User: The target is a bacterial DNA binding domain of the excisionase family.

Target sequence: MFDCYDTLITPEEVADMLGCGMNTTYKLLKSGKIKAMRIGQSWRIPKRAVQEYIIQESHLKSVGW

Starting minibinder sequence: GKKMRSKRFFRLAKEFAKILRELGEAWIPLAELLLEQVAKHEDNLENLRSVVLNYKDFMKVMEENANGKAKKYMRRLVKLAEEMLEEVKKAMQ

This is the structural model for those sequences.
Amino acid sequence: MFDCYDTLITPEEVADMLGCGMNTTYKLLKSGKIKAMRIGQSWRIPKRAVQEYIIQESHLKSVGW
Amino acid sequence: GKKMRSKRFFRLAKEFAKILRELGEAWIPLAELLLEQVAKHEDNLENLRSVVLNYKDFMKVMEENANGKAKKYMRRLVKLAEEMLEEVKKAMQ
């Protein structure tokens, strides 16, 4: 769960934060690699979910912390 | 295990973390984690190698999918990770 309330952001904001394009961003959202909720055609992404994706994909959990 | 004694390795790690912070707020937790992990594993060269390899592999994927300024930063990060791996290799010899 998040520390407090996280700001919900758009896929465009996710792309900007990650430094990647929209196609890559939608791929990450659709695959579930970034925790997000889809309501109809809209994505609701907690800002913290982007940070969690970065940590998860770096595989630093497997070295311990 | 052998201890990492290379001053250059730790300078490279600090530069890596600095560039991660410059990428943006979303990257700051990863920068902090890198510095924590290199300190934690300074007496285990195999663990340091694994940490740096994980960062390199991740940054390669991100760089390949990146645009503009972010791609340049990520390319630099990959190169820094490669240099860090060379320091680990030297320390293992």

Advisor: Every structure and outcome here reflects a computed view of the interface, not a lab measurement.

User: Should I worry about swapping the binder's W to F at position 27?

Advisor: Yes, binding is predicted to worsen sharply. W27, in helix 2, hydrogen bonds to the backbone of the target's M17 and rests against its L18 and I54. With F27, the binder has no reliable placement. Phenylalanine is smaller and lacks tryptophan's ring NH, so it probably gives up both the bond and some hydrophobic contact.

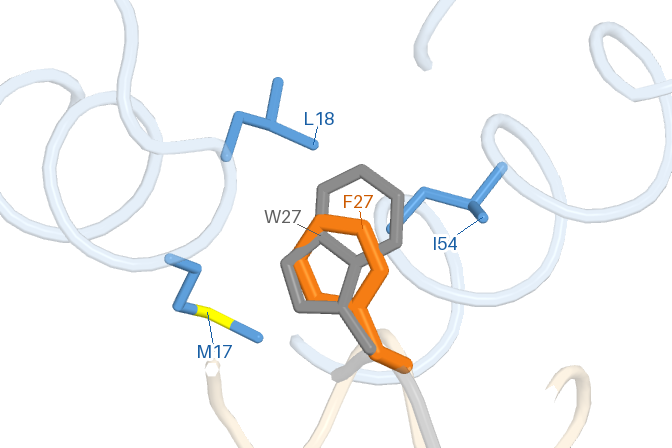
W to F at position 27, with the old side chain gray, the new one orange, and target residues M17, L18 and I54 blue. These views use one predicted model apiece and draw its polar contacts as dashes; the text goes by what most predictions agree on, which may be fewer bonds.

User: Would M to V at position 62 make the binder better?

Advisor: Probably not; the prediction is far worse. M62, in helix 3, lies against the target's L18, and with valine the docking becomes uncertain. A short, branched side chain may fail to reach L18, and it also suits a helix less well.

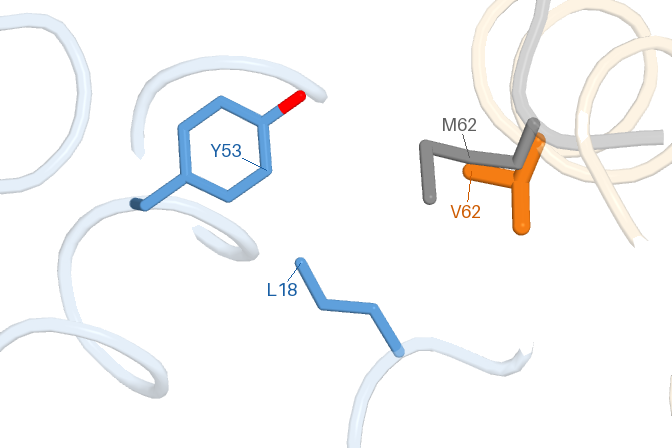
M to V at position 62, with target residues L18 and Y53.

User: What is the net effect of E to P at position 25?

Advisor: A net loss in predicted binding. E25, in helix 2, forms a salt bridge with the target's K47, while the proline variant finds no dependable fit. Proline removes the charge, but the likelier problem is its rigid ring and missing backbone NH, which can distort a helix.

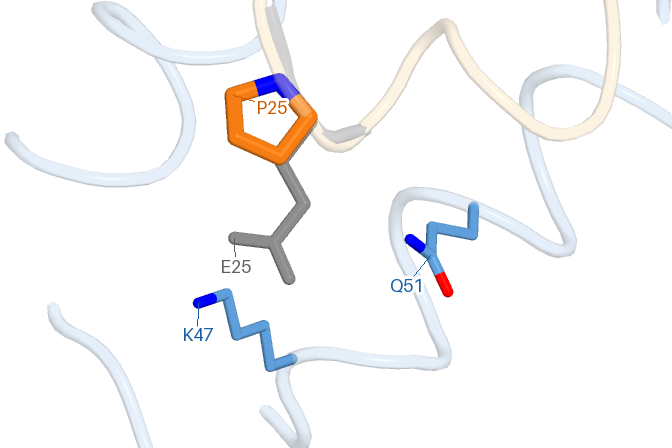
E to P at position 25, with target residues K47 and Q51.

User: Is the variant with A to L at position 66 a weaker or stronger partner?

Advisor: Weaker, according to the prediction. A66 sits in a binder loop and just grazes the target's G19 and C20. With leucine, no clear bound arrangement emerges. There may be too little room for a larger side chain where the two loops meet.

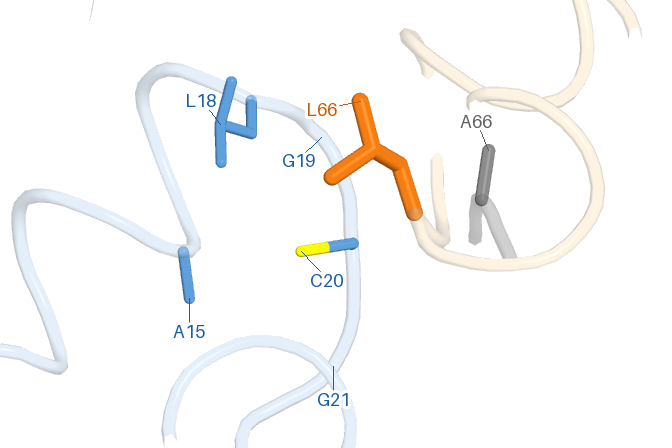
A to L at position 66, laid onto the earlier design's pose, with target residues A15, L18, G19, C20 and G21.

User: For F to L at position 58, which way does binding move?

Advisor: Steeply downward in the prediction. F58, in helix 3, sits against the target's I54, E57 and S58, and the leucine variant cannot be placed with confidence. Leucine is still hydrophobic, so this patch of target helix seems to need the broad, flat ring as well.

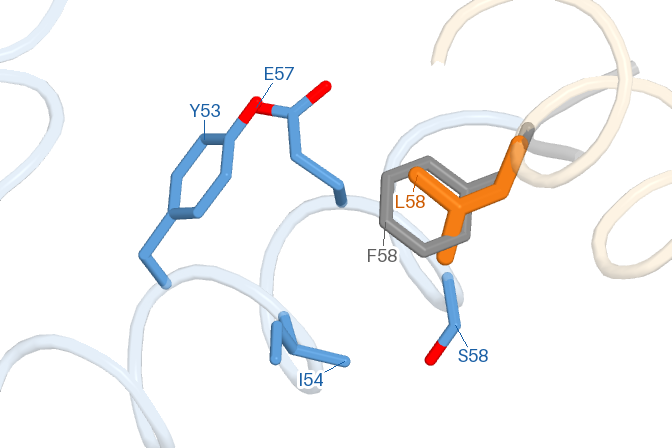
F to L at position 58, with target residues Y53, I54, E57 and S58.

User: Should I worry about V to I at position 51?

Advisor: No, predicted binding stays about the same. V51, in helix 3, only brushes the target's L60 and V63, and isoleucine makes no consistent contact. A conservative swap at such a marginal contact probably changes little. The starting sequence remains the best design so far.

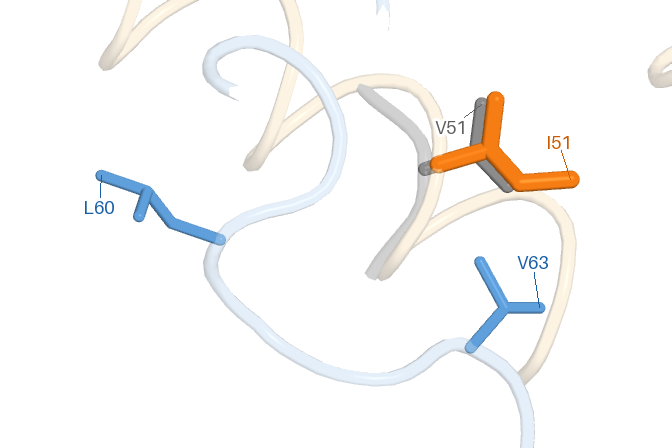
V to I at position 51, with target residues L60 and V63.

User: Would N to R at position 67 improve the binder?

Advisor: Probably, yes; it is predicted to bind better. This loop position forms a backbone-to-backbone hydrogen bond with the target's G19 in both versions. Arginine also lies along the target's C20 and G21, so its long side chain likely helps by covering more of that loop. R67 is carried forward in the best design so far.

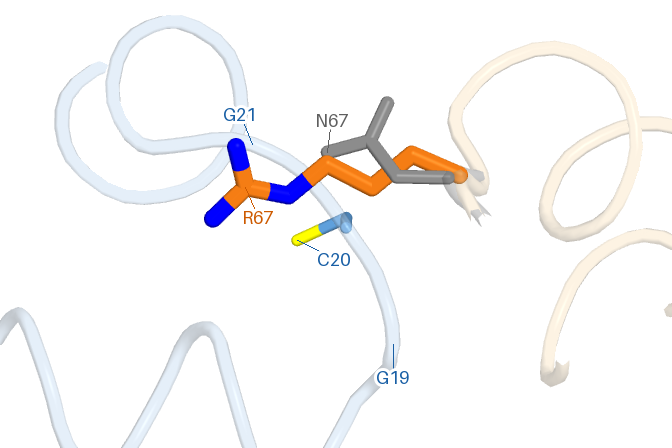
N to R at position 67, with target residues G19, C20 and G21.

User: What is the net effect when the best design so far takes L to Q at position 30?

Advisor: A large loss in modelled binding. L30, in helix 2, presses against the target's I54 and I55, and glutamine leaves the binder without a settled position. A polar amide would presumably shed water there and find no hydrogen bond partner on those isoleucine side chains.

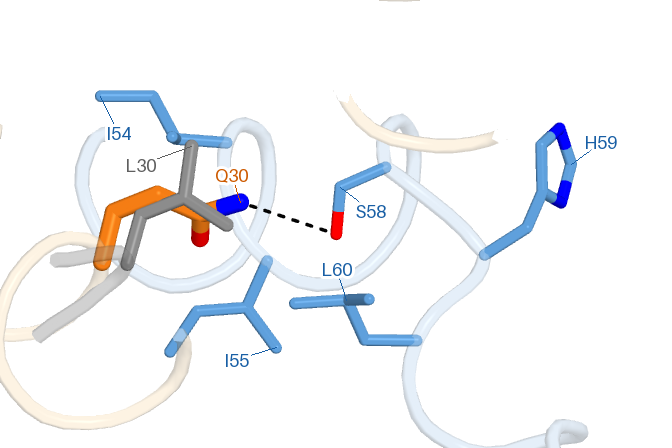
L to Q at position 30, with target residues I54, I55, S58, H59 and L60.

User: Does A to P at position 26 give a weaker or stronger partner?

Advisor: A weaker one is expected. Both alanine and proline contact the target's M17 from helix 2, so the contacts don't explain the drop. Proline may strain the helix right beside the binder's W27.

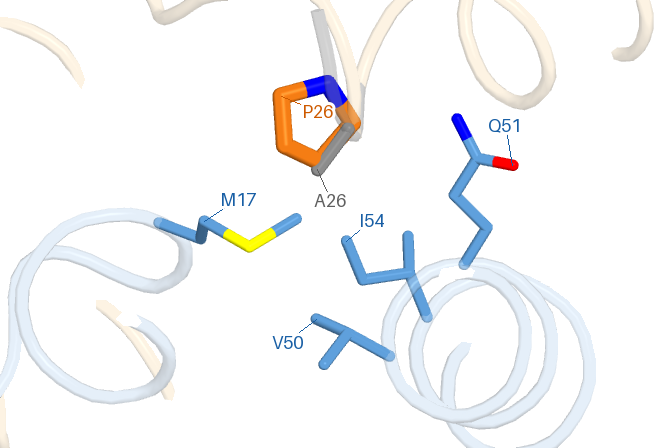
A to P at position 26, with target residues M17, V50, Q51 and I54.

User: For V to F at position 61, what is the direction of any change?

Advisor: Upward: predicted binding improves. V61, in helix 3, has no lasting contact with the target, whereas phenylalanine lightly touches the target's T24, L28 and Y53. The binder's F58 also gains contact with target Y53, and its N65 adds a backbone-to-backbone hydrogen bond with target G21. The ring may help mostly by seating its neighbors better. F61 joins R67 in the best design so far.

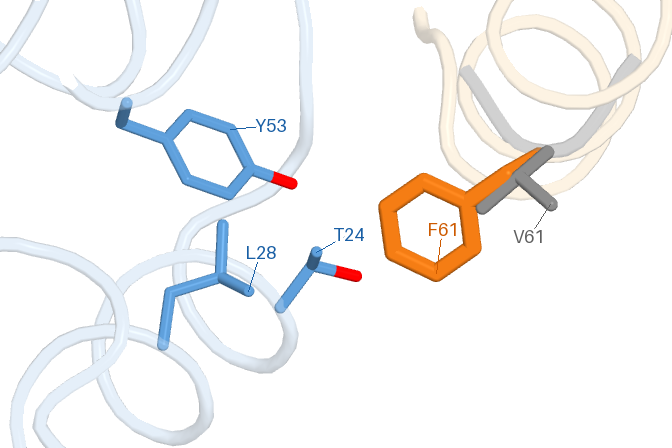
V to F at position 61, with target residues T24, L28 and Y53.

User: Is L to W at position 33 anything to worry about?

Advisor: Yes, binding is predicted to be much worse. L33, in helix 2, contacts the target's I55 and L60. Tryptophan keeps only L60, and the binder's L30 loses its hold on target I55 too. The bulky ring probably props this part of the helix away from the hydrophobic surface.

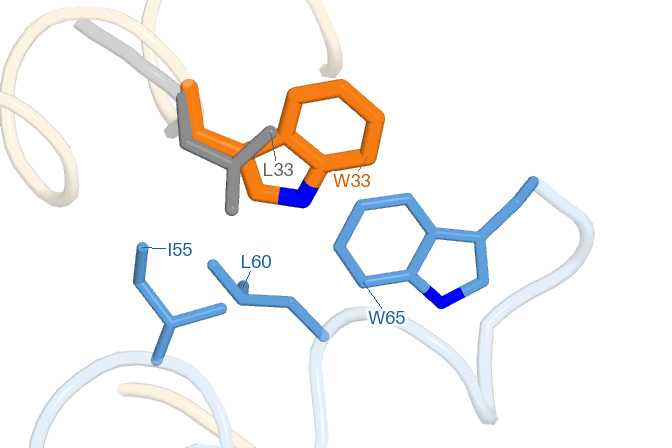
L to W at position 33, with target residues I55, L60 and W65.

User: With R67 and F61 in place, would W to F at position 27 make the binder better?

Advisor: Probably not; the prediction is again far worse. W27 still bonds to the backbone of the target's M17 and meets its L18 and I54, and phenylalanine again leaves the docking unresolved. The gains elsewhere apparently cannot replace this anchor.

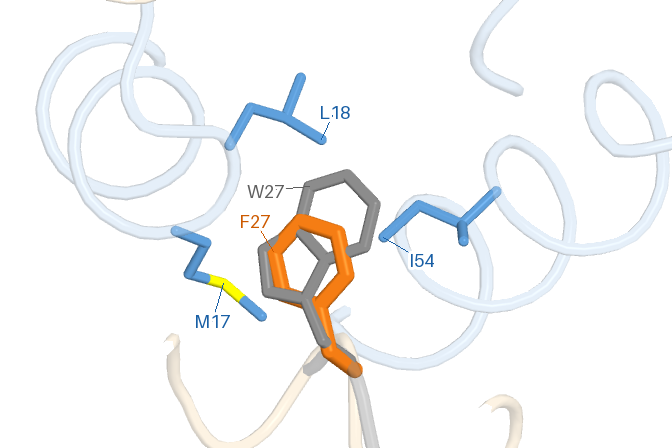
W to F at position 27, with target residues M17, L18 and I54.

User: What is the net effect of F to Y at position 58?

Advisor: A large net loss in computed binding. F58 now nestles among the target's Y53, I54, E57 and S58, and tyrosine yields no trustworthy complex. Its hydroxyl may crowd the site or be buried without a partner. Together with the leucine result, this suggests a close fit to phenylalanine.

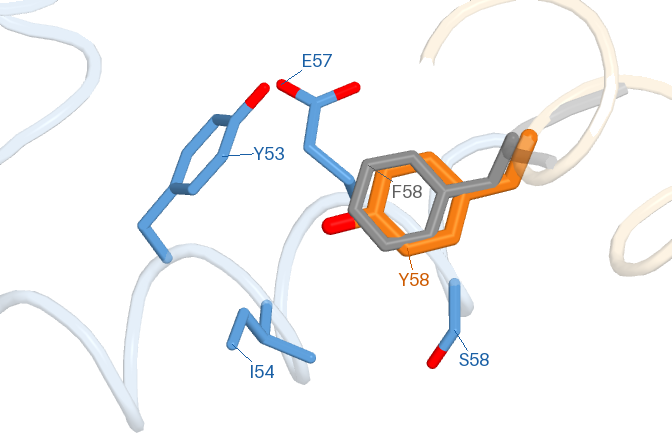
F to Y at position 58, with target residues Y53, I54, E57 and S58.

User: Is the variant with M to F at position 62 a weaker or stronger partner?

Advisor: Neither, as far as the prediction shows. Phenylalanine keeps methionine's contact with the target's L18 and adds its Y53. The binder's P29, S50 and F61 also settle against target I55, V63 and T24, respectively, yet these extra contacts bring no clear benefit. Given how valine fares, the position seems to need a hydrophobic side chain with enough reach. M62 stays.

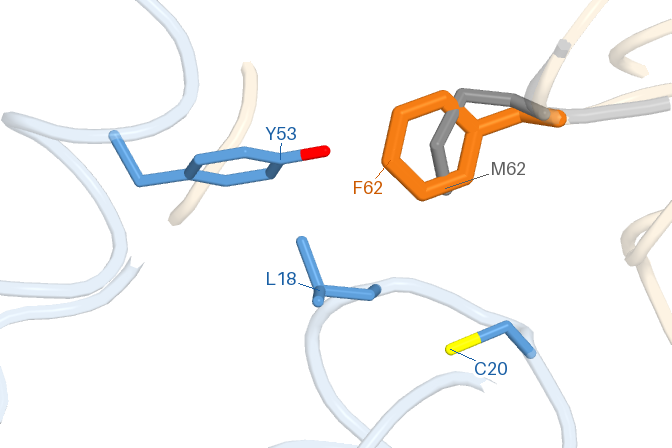
M to F at position 62, with target residues L18, C20 and Y53.

User: For Y to A at position 55, which way does binding move?

Advisor: Strongly upward in the prediction. Y55, in helix 3, leans on the target's L60, while alanine only skims its S58 and L60. The new contacts appear on helix 2: binder P29 reaches target I55, binder L30 reaches target L60, and binder L33 reaches target K61. The tyrosine probably acts as a wedge, and removing it lets the surfaces close. A55 joins F61 and R67 in the best design so far.

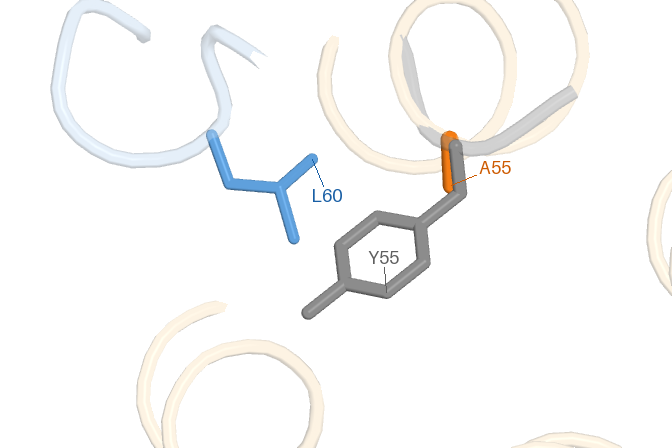
Y to A at position 55, with target residue L60.

User: Should I worry about E to W at position 25?

Advisor: No, it is expected to leave binding about the same. In this design E25 only grazes the target's Q51. Tryptophan spreads over the target's I9, M17, K47, V50 and Q51, and its backbone hydrogen bonds to that Q51. However, binder F58 loses contact with target Y53, and binder N65 loses its hydrogen bond to target T24. The gains and losses may cancel, and E25 is kept.

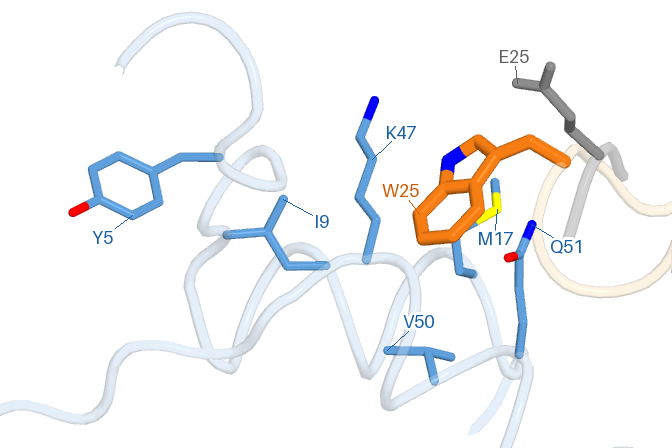
E to W at position 25, with target residues Y5, I9, M17, K47, V50 and Q51.

User: Which design is best overall?

Advisor: The one combining Y to A at position 55, V to F at position 61 and N to R at position 67. It is predicted to bind far better than the start, and its interface is modelled with confidence.

Final sequence: GKKMRSKRFFRLAKEFAKILRELGEAWIPLAELLLEQVAKHEDNLENLRSVVLNAKDFMKFMEENARGKAKKYMRRLVKLAEEMLEEVKKAMQ

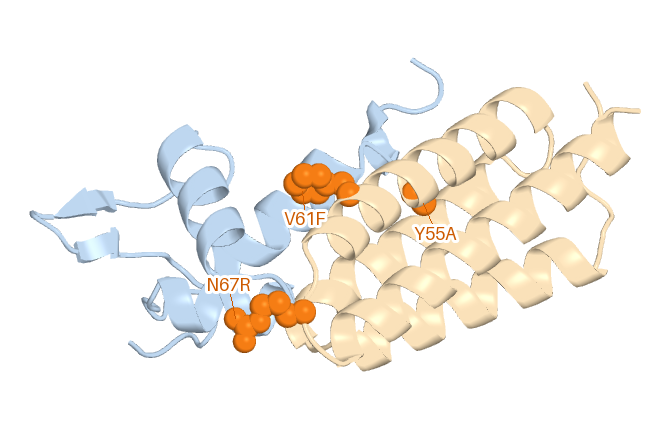
The whole final complex, with the target pale blue, the binder pale orange, and side chains that differ from the start as orange spheres.

User: What does this target want from a binder?

Advisor: The predictions favor a closely fitted hydrophobic face over the target's M17, L18, Y53, I54, I55 and L60. On the binder, that means tryptophan at 27 for bulk and a hydrogen bond, leucines at 30 and 33, phenylalanine at 58, and methionine or phenylalanine at 62.

Around that core, they favor a small side chain at binder position 55, an aromatic ring at 61 and arginine at 67. The backbones of the binder's N65 and R67 hold the target's loop at G21 and G19. Binder positions 25 and 51 tolerate some change.

They disfavor proline at binder positions 25 and 26, a polar side chain at 30, extra bulk at 33 or 66, smaller side chains at 27, 58 or 62, and a hydroxyl on the ring at 58. Added contacts alone do not ensure better predicted binding, and trimming a side chain can help when it lets its neighbors reach the target.